Biochemist: The target is a (2Fe-2S) ferredoxin domain-containing protein from Bacillota, possibly just one domain of it: MLVIKVCVGSSCHLRGAYGVINKIKDLLAKKELEGKVKLEACFCQNNCHEAVNITVGDEVVSGVTPDNVVQRLAVYLQEIE

The starting binder is an antibody Fv: VH: EVQLQQSGAELVKAGASVKLSCPASGLSPTYLRMHWVKQRPEQGLEWIGRIFAQFDSIKFDPKFQGKATITADTSSNTAYLQLSSLTSEDTAVYYCARVHDLGLAYWGQGTTLTVSS VL: DIQMTQSSSSFSVSLGDRVTITCKATEDIKNLLAWYQQKPGSAPRLLISGASSLQTGVPSRFSGSGSGKDYTLSITSLQTEDVATYYCQQLYSEPYTFGGGTKLEIK

Co-folded model of the target and the binder:
């Protein structure tokens, strides 16, 4: 199971993080990868971010937004087929 | 810190097989994934294929189908490239490489394979 | 399969020049393009990923641009250490094909 973690802040504007989560959910459903990929939230209590940090397995992927998340995940998701 | 330490140079007769290794350090064995790239003397780079060991997911460029076999051993955190029925066209440097930040960011030093008649 | 074409196989350049290397894909690769530098005897070095993202440790005189099928690598104020062969690679669809390479030579 490949684990994707999305960092969600507790005290700031979270629209970017929720947008990223929703885009990832839609992408996993469209590619039929829900059996291979687990999407988790990571709770960051002391950070406010304009862009989202995610992890894909053991890789940290910085600067993720709803507009770029599909591009930033493409290589990782293609390689699990 | 990621390091890819490829096996040493090989001199092999035409018609034989060879297995090249790419042990990795600084990576979790759970997420072992590796790409292989060929470069003939004075030639460009050719993508051979890749493996993601956790899912037994292997893909080759069609021109290497039947020539190349890619495997991995997660217990030793090592990827392998096996080449069969060697010909002079297989004489090349073979690199292992790993994706980071949407590109092949980590490369081994390359293994030179020379195929003699 | 997506083919990657670098229109020039070599350039003769002078120190301090601005150099532009082009790469064309046979289909839209959604900016999933990488640029590599390779010097004789060494493995390739990733310079730019995602068409425009400069890798850590790469001098700021390197930049990448483009979209769709057409991409460029630019080097401003060429230095002696920039003499190398440059490759593009698409990472949009397997097989992840490379361009044929562009070699820079100092005059």
């Amino acid at each position: 199971m490949l684990v994707i973690k999305v960092c969600v802040g507790s005290s700031c504007h979270l629209r970017g993080a929720y947008g990223v989560i929703n885009k990832i959910k839609d992408l996993l459903a469209k590619k039929e990868l829900e059996g291979k990929v687990k999407l988790e939230a990571c709770f960051c209590q002391n950070n406010c971010h304009e862009a989202v940090n995610i992890t894909v397995g053991d890789e940290v992927v910085s600067g993720v937004t709803p507009d770029n998340v599909v591009q930033r995940l493409a290589v990782y998701l293609q390689e699990i087929e | 810190e990621v390091q890819l330490q490829q096996s040493g140079a090989e001199l092999v007769k035409a018609g034989a097989s060879v297995k090249l290794s790419c042990p990795a350090s600084g990576l979790s064995p759970t997420y072992l994934r590796m790409h292989w790239v060929k470069q003939r003397p004075e030639q460009g780079l050719e993508w051979i294929g890749r493996i993601f060991a956790q899912f037994d997911s292997i893909k080759f460029d069609p021109k290497f189908q039947g020539k190349a076999t890619i495997t991995a051993d997660t217990s030793s955190n090592t990827a392998y490239l096996q080449l069969s029925s060697l010909t002079s066209e297989d004489t090349a440097v073979y690199y292992c490489a790993r994706v980071h930040d949407l590109g092949l960011a980590y490369w081994g030093q390359g293994t030179t394979l020379t195929v003699s008649s | 399969d997506i083919q990657m074409t670098q229109s020039s196989s070599s350039f003769s350049v002078s120190l301090g020049d601005r150099v532009t290397i082009t790469c064309k894909a046979t289909e839209d690769i959604k900016n999933l393009l990488a640029w590599y530098q390779q010097k004789p005897g060494s493995a390739p070095r990733l310079l730019i990923s995602g068409a425009s993202s400069l890798q850590t440790g790469v001098p700021s005189r390197f930049s990448g641009s483009g979209s769709g099928k057409d991409y460029t690598l630019s080097i401003t104020s060429l230095q002696t250490e920039d003499v190398a062969t440059y490759y593009c690679q698409q990472l949009y669809s397997e097989p992840y094909t490379f361009g044929g390479g562009t070699k820079l030579e100092i005059k």

Where do they meet?

Structural biologist: Along the target's helix from Gln71 to Ile80, its N-terminus, and a loop and strand around Asp58 and Glu59. Binder residues carry HC or LC for heavy or light chain, numbered sequentially along each; unprefixed residues are the target's. Every structure and outcome here is computed, with no binding measurements behind it.

Biochemist: The first design puts leucine in place of LC Ser93, which grazes target Gln78 from CDR-L3. True or false: it binds less well than our reference, the starting Fv.

Structural biologist: False; it is predicted to bind about as well. Leucine also only grazes Gln78, so its larger hydrophobic surface probably goes unused. Serine stays.

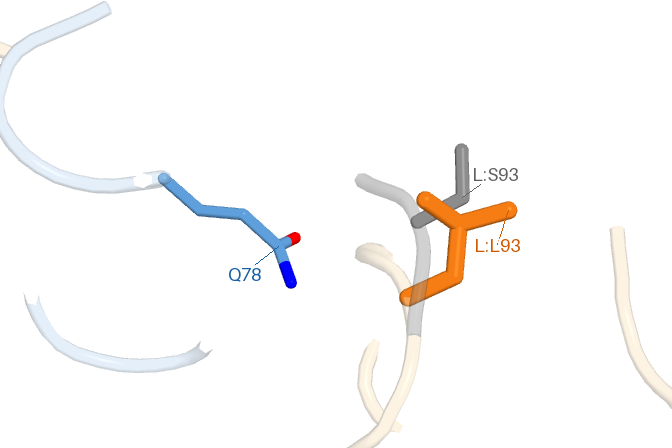
Leucine in place of LC Ser93 near target Gln78, with the old side chain gray, the new one orange and the target blue. In every panel, a dashed line is a polar contact in that particular model; the text goes by what most predictions agree on, which may be fewer bonds.

Biochemist: In CDR-H2, HC Phe52 rests against target Leu2, Glu79 and Ile80. Is it correct that leucine in its place outperforms the reference?

Structural biologist: No, predicted performance is on par. Leucine keeps only the Glu79 contact, and HC His35 loses its hydrogen bond to Glu79. The aromatic ring seems dispensable, but the reference is unchanged.

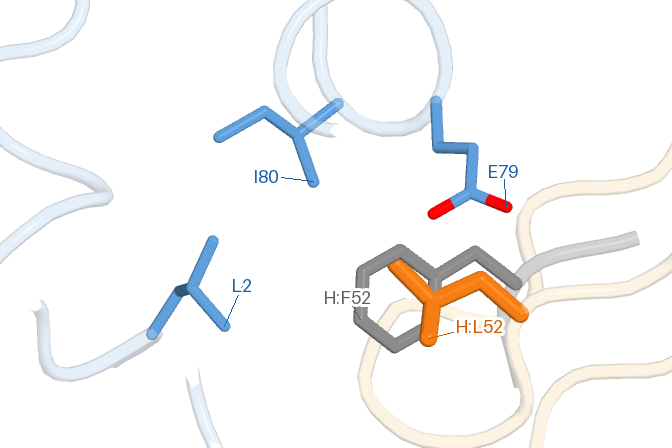
Leucine in place of HC Phe52, with target Leu2, Glu79 and Ile80.

Biochemist: Nearby, HC Phe55 lies against target Met1, Leu2, Lys36 and Ile80. Does tryptophan in its place strengthen or weaken binding?

Structural biologist: It is predicted to weaken it, so phenylalanine stays. Tryptophan keeps those contacts except Lys36, while HC His35 loses its bond to Glu79 and HC His100 its packing against Glu59. The larger ring may shift the fit in this background.

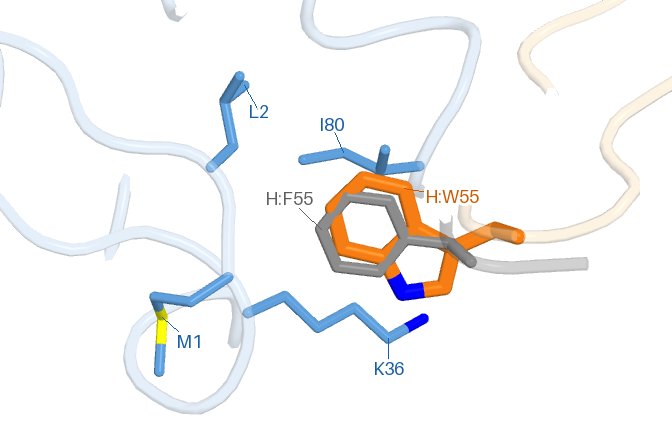
Tryptophan in place of HC Phe55, with target Met1, Leu2, Lys36 and Ile80.

Biochemist: HC Arg50, also in CDR-H2, hydrogen-bonds to the backbone of target Gln78 and leans on Glu79. Does aspartate in its place give better affinity?

Structural biologist: No, poorer predicted affinity. Aspartate puts a negative charge beside Glu79, LC Glu94 now lies close to that glutamate too, and the HC His35 bond to it disappears. Repulsion among carboxylates is the likely cost. Arginine stays.

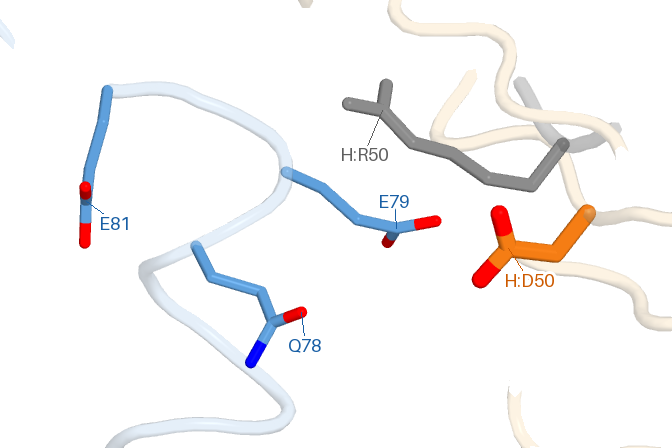
Aspartate in place of HC Arg50, with target Gln78, Glu79 and Glu81.

Biochemist: In CDR-H3, HC Arg98 forms salt bridges with target Asp58 and Glu59. Where does a design with asparagine in its place stand?

Structural biologist: Ahead in predicted binding, so it becomes the reference. Asparagine has no lasting target contact. HC Ser28 now bonds to Asp58 through its side chain instead of its backbone, and HC Leu102 reaches Gln71, while HC Phe55 leaves Lys36 and HC His100 stops packing against Glu59. These shifts don't readily explain why giving up salt bridges helps.

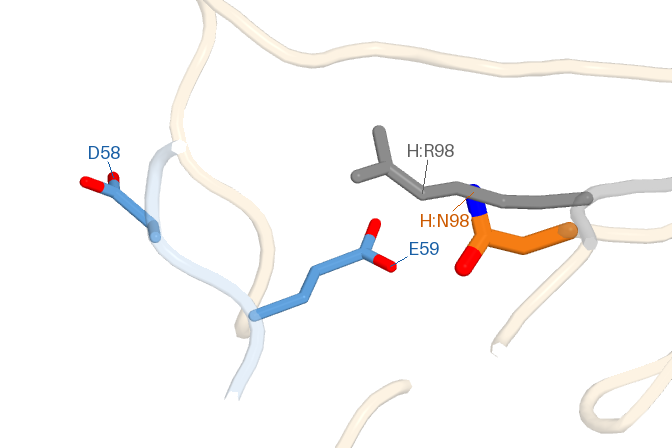
Asparagine in place of HC Arg98, with target Asp58 and Glu59.

Biochemist: LC Lys30 in CDR-L1 just brushes target Gln71. True or false: with asparagine in its place, binding falls short of the reference.

Structural biologist: False; predicted binding is about equal. Asparagine's backbone hydrogen-bonds to Gln71 as that of LC Asn31 stops doing so, which looks like an even trade. Lysine stays.

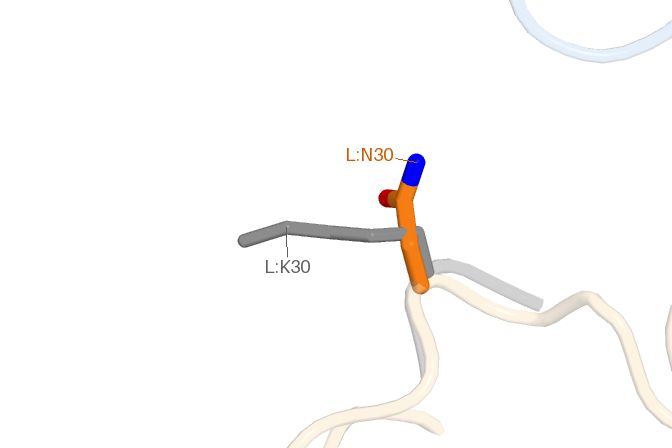
Asparagine in place of LC Lys30, with no target residue close enough to draw.

Biochemist: Now take tyrosine in place of HC Arg33 together with leucine in place of LC Ser93. In the reference, that CDR-H1 arginine forms salt bridges with target Glu59 and Glu79 and lies against Tyr76; the serine skims Gln78. Is it correct that this pair outperforms the reference?

Structural biologist: No, it is predicted to do far worse and is dropped. No reliable pose emerges, so new contacts can't be described. Since the leucine alone is neutral in the starting Fv, I suspect the loss of positive charge between the glutamates, though tyrosine isn't tested alone.

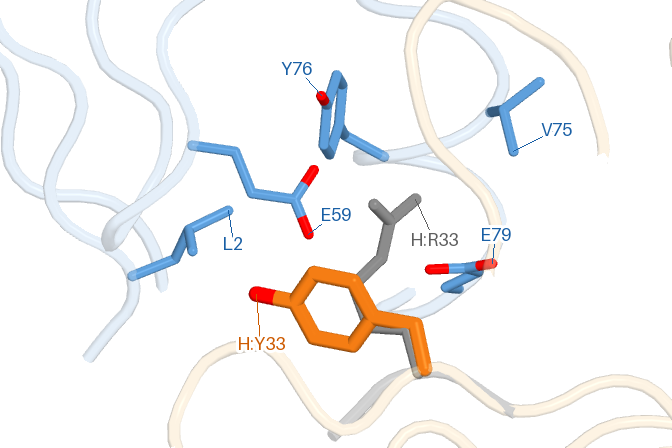
Tyrosine in place of HC Arg33, laid onto the reference pose, with target Leu2, Glu59, Val75, Tyr76 and Glu79.

Biochemist: In CDR-L3, consider arginine in place of LC Tyr92 plus glutamine in place of LC Glu94. Both old residues hydrogen-bond through their backbones to target Gln78, and the glutamate also rests against it. Does the pair strengthen or weaken binding?

Structural biologist: It is predicted to strengthen it, and both changes enter the reference. LC Arg92 keeps the backbone bond, LC Gln94 bonds to the backbone of Gln78, and the backbone of LC Leu91 gains a bond to Gln78. A more positive loop plausibly suits the neighborhood of target Glu79, but neither change can take the credit alone.

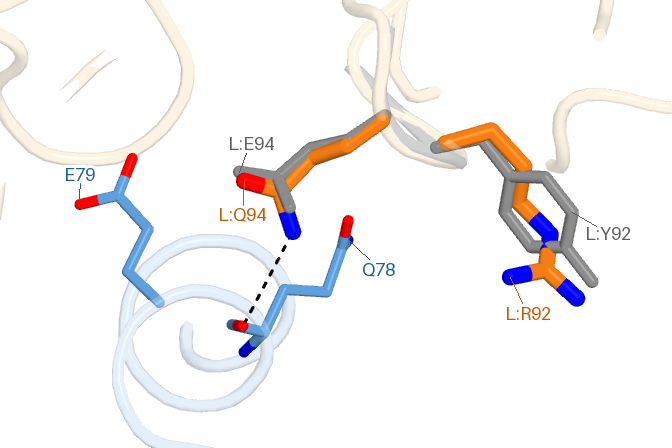
Arginine in place of LC Tyr92 and glutamine in place of LC Glu94, with target Gln78 and Glu79.

Biochemist: LC Leu32 in CDR-L1 sits against target Gln71 and Ala74. Does tyrosine in its place improve affinity?

Structural biologist: No, computed affinity is about equal, and leucine stays. Tyrosine covers the same residues, suggesting room for a ring but little reward. HC Phe55 regains Lys36, while the backbone bonds from LC Asn31 to Gln71 and LC Leu91 to Gln78 go.

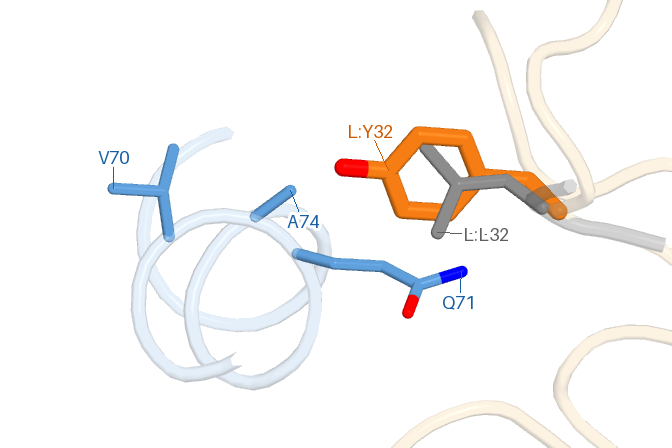
Tyrosine in place of LC Leu32, with target Val70, Gln71 and Ala74.

Biochemist: LC Leu91 in CDR-L3 nestles against target Val75, besides its backbone bond to Gln78. Where does tyrosine in its place leave the design?

Structural biologist: Far behind the reference in predicted binding. Tyrosine keeps both interactions, and only the packing of LC Tyr96 against Gln78 is lost. The ring may crowd the helix, though the contacts hardly explain so large a drop. Leucine stays.

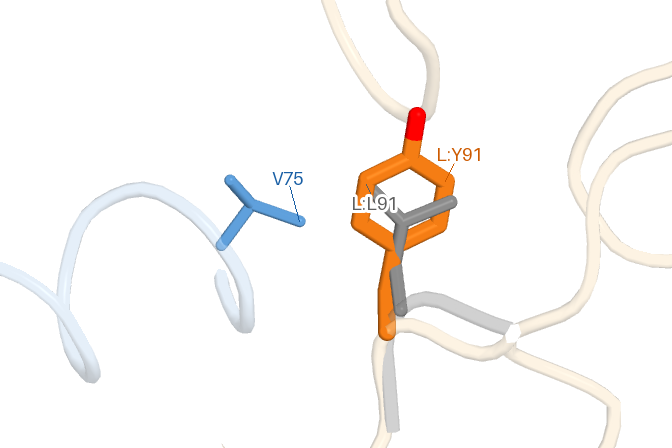
Tyrosine in place of LC Leu91, with target Val75.

Biochemist: True or false: proline in place of that same LC Leu91, beside target Val75 and Gln78, binds less well than the reference.

Structural biologist: True, far less well by prediction, so it is dropped. Proline scarcely reaches either residue. Hydrogen bonds from HC His35 to Glu79 and HC His100 to Glu59 vanish, and HC Leu102 trades Gln71 for Val75. Proline is short and constrains the backbone; taken with tyrosine, it suggests this position needs leucine's size and shape.

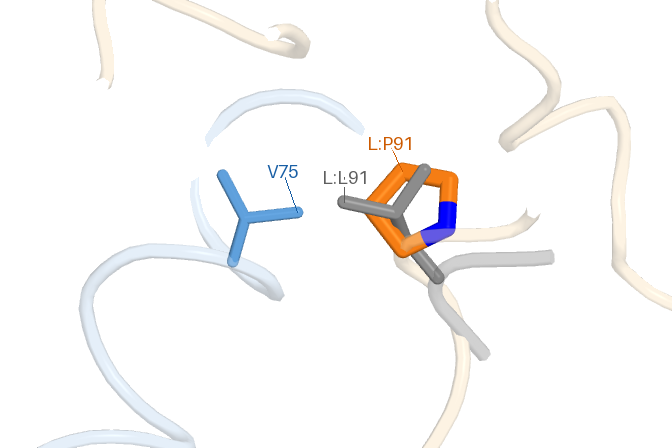
Proline in place of LC Leu91, with target Val75.

Biochemist: In CDR-H1, take arginine in place of HC Ser28 and tyrosine in place of HC Arg33. The serine touches and hydrogen-bonds to target Asp58; the old arginine bridges Glu59 and Glu79 and contacts Tyr76. Is it correct that this design outperforms the reference?

Structural biologist: No, it is predicted to underperform badly, with no trustworthy pose, and neither change is kept. Both designs lacking HC Arg33 fare this way, which points to that residue, although each carries another change. An arginine elsewhere in the loop apparently doesn't compensate.

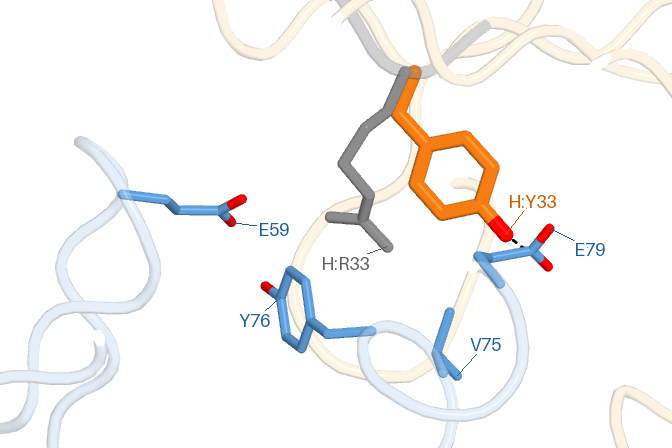
Tyrosine in place of HC Arg33, with target Glu59, Val75, Tyr76 and Glu79.

Biochemist: Next is leucine in place of HC Phe52 with threonine in place of HC Ser57, both in CDR-H2. The ring now contacts target Glu79 and Ile80, and the serine bonds to the Glu79 backbone. Stronger or weaker binding?

Structural biologist: Neither; predicted binding stays about the same, and the reference stands. Leucine touches only Glu79, and threonine preserves the bond, presumably through its own hydroxyl. HC Arg33 adds packing against Glu59 and Glu79, perhaps offsetting the loss of the HC His35 bond to Glu79.

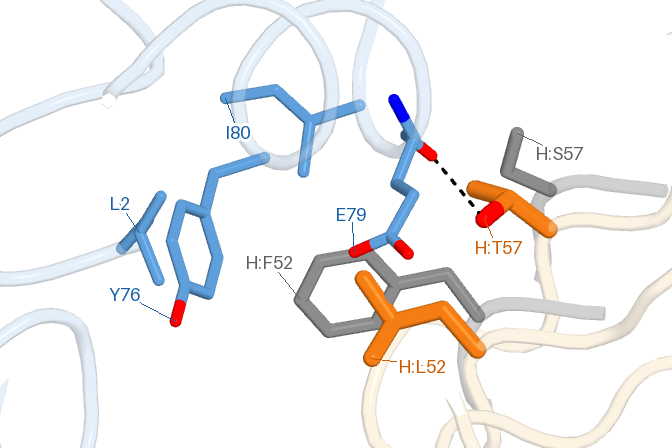
Leucine in place of HC Phe52 and threonine in place of HC Ser57, with target Leu2, Tyr76, Glu79 and Ile80.

Biochemist: In this reference, HC Phe55 touches target Met1, Leu2 and Ile80. Does tryptophan in its place give better affinity here?

Structural biologist: No, about equal predicted affinity, so phenylalanine remains. Tryptophan keeps those contacts and adds Lys36, but HC His35 loses its bond to Glu79 and HC Gln54 its bond to the Met1 backbone. The cost of the bigger ring seems to depend on background, and it helps in neither.

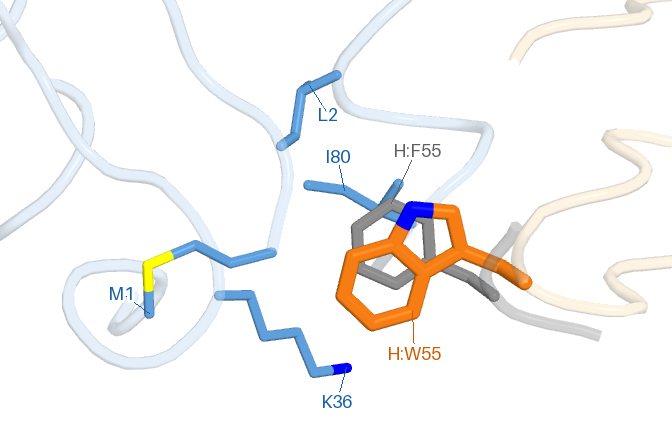
Tryptophan in place of HC Phe55, with target Met1, Leu2, Lys36 and Ile80.

Biochemist: Where does the design stand with lysine in place of HC Phe52, the ring against target Glu79 and Ile80?

Structural biologist: Far behind the reference in the predictions, with no dependable pose, so it is discarded. Leucine is tolerated here, so the position probably needs a nonpolar side chain. Burying a charge can be costly even near a glutamate.

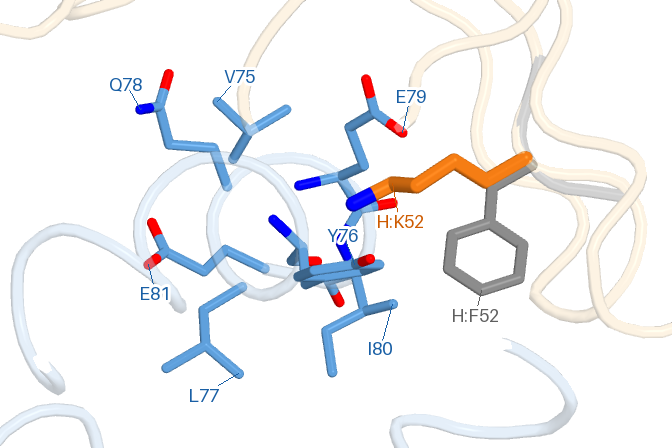
Lysine in place of HC Phe52, laid onto the reference pose, with target residues Val75 through Glu81.

Biochemist: HC Asp101 in CDR-H3 makes a salt bridge with target Arg72 and a backbone hydrogen bond to Tyr76. True or false: glutamate in its place binds less well.

Structural biologist: False; it is expected to bind about as well. Glutamate keeps the salt bridge and lies against Val61 and Tyr76, without the backbone bond. HC Leu102 gains Val75, and LC Tyr96 loses its packing against Gln78. Either acid seems able to serve Arg72, and aspartate stays.

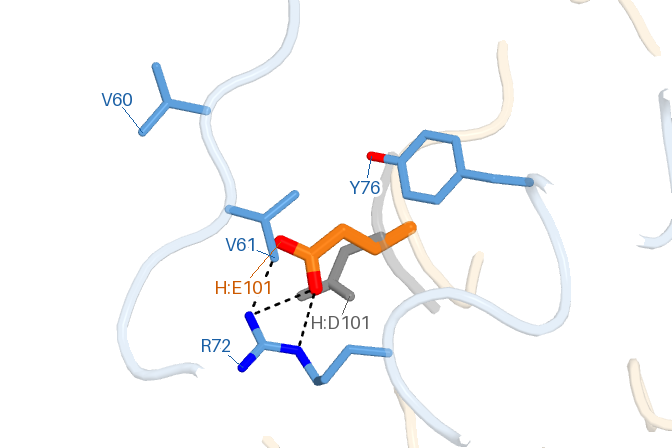
Glutamate in place of HC Asp101, with target Val60, Val61, Arg72 and Tyr76.

Biochemist: HC Asn98 in CDR-H3 has no persistent target contact. Is it correct that arginine in its place, the starting residue, outperforms the reference?

Structural biologist: Yes, it is predicted to, and this becomes the reference. The salt bridges to Asp58 and Glu59 return, and HC Arg50 gains bonds to the backbones of Gln78 and Glu79. HC Ser28 again bonds to Asp58 through its backbone, while LC Asn31 loses its bond to Gln71. Arginine suits this acidic patch, yet the earlier comparison favors asparagine. The CDR-L3 changes may alter the preference, though the contacts don't establish how.

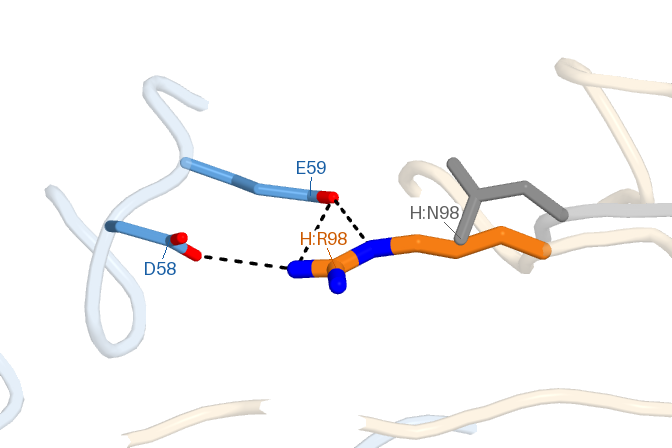
Arginine in place of HC Asn98, with target Asp58 and Glu59.

Biochemist: LC Ser52 in CDR-L2 makes no stable contact with the target. Does threonine in its place strengthen or weaken binding?

Structural biologist: Neither; predicted binding is about the same. Threonine doesn't engage the target either, so its extra methyl probably has nothing to meet. Serine stays.

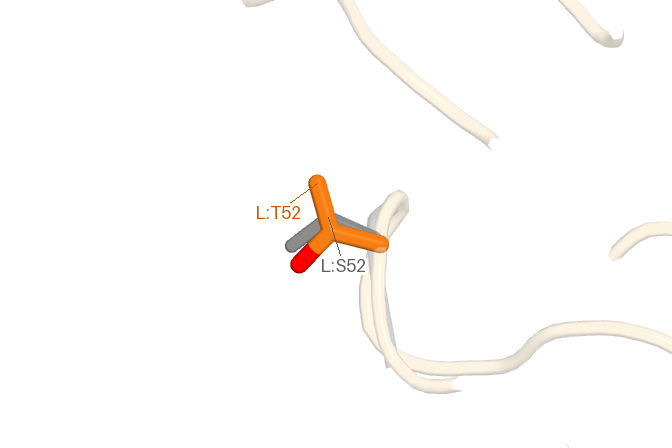
Threonine in place of LC Ser52, with no target residue close enough to draw.

Biochemist: Which design is best overall?

Structural biologist: The predictions favor this one: VH: EVQLQQSGAELVKAGASVKLSCPASGLSPTYLRMHWVKQRPEQGLEWIGRIFAQFDSIKFDPKFQGKATITADTSSNTAYLQLSSLTSEDTAVYYCARVHDLGLAYWGQGTTLTVSS VL: DIQMTQSSSSFSVSLGDRVTITCKATEDIKNLLAWYQQKPGSAPRLLISGASSLQTGVPSRFSGSGSGKDYTLSITSLQTEDVATYYCQQLRSQPYTFGGGTKLEIK

It is predicted to bind far better than the start, with a confidently modelled interface. With HC Arg98 restored, it differs only by arginine in place of LC Tyr92 and glutamine in place of LC Glu94.

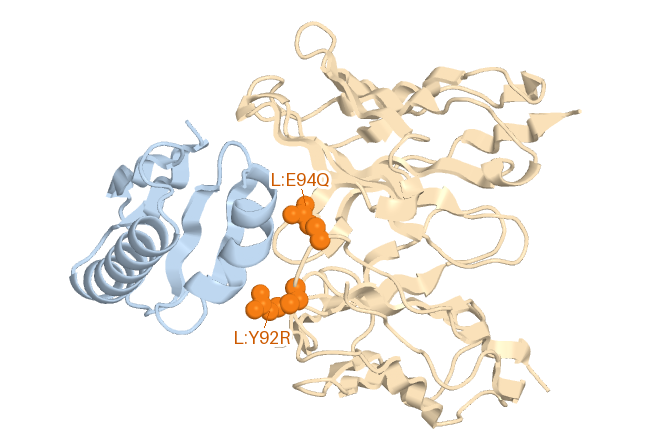
The whole final complex, with the target pale blue, the binder pale orange and the side chains that differ from the start as orange spheres.

Biochemist: So what does this target want from a binder?

Structural biologist: The predictions favor positive charge facing its acidic residues: HC Arg33 between Glu59 and Glu79, HC Arg50 beside Glu79 and, with the changed CDR-L3, HC Arg98 at Asp58 and Glu59. They favor LC Arg92 and LC Gln94 as a pair, in a loop whose backbone holds Gln78. Target Arg72 takes either acid at HC position 101.

For packing, they favor LC Leu91 on Val75, phenylalanine or leucine at HC position 52, and HC Phe55 against Met1, Leu2 and Ile80. They argue against an acid at HC position 50, lysine at HC position 52, tyrosine or proline at LC position 91, and probably tyrosine at HC position 33. The changes at the fringe, LC positions 30, 32, 52 and 93, make little predicted difference on their own.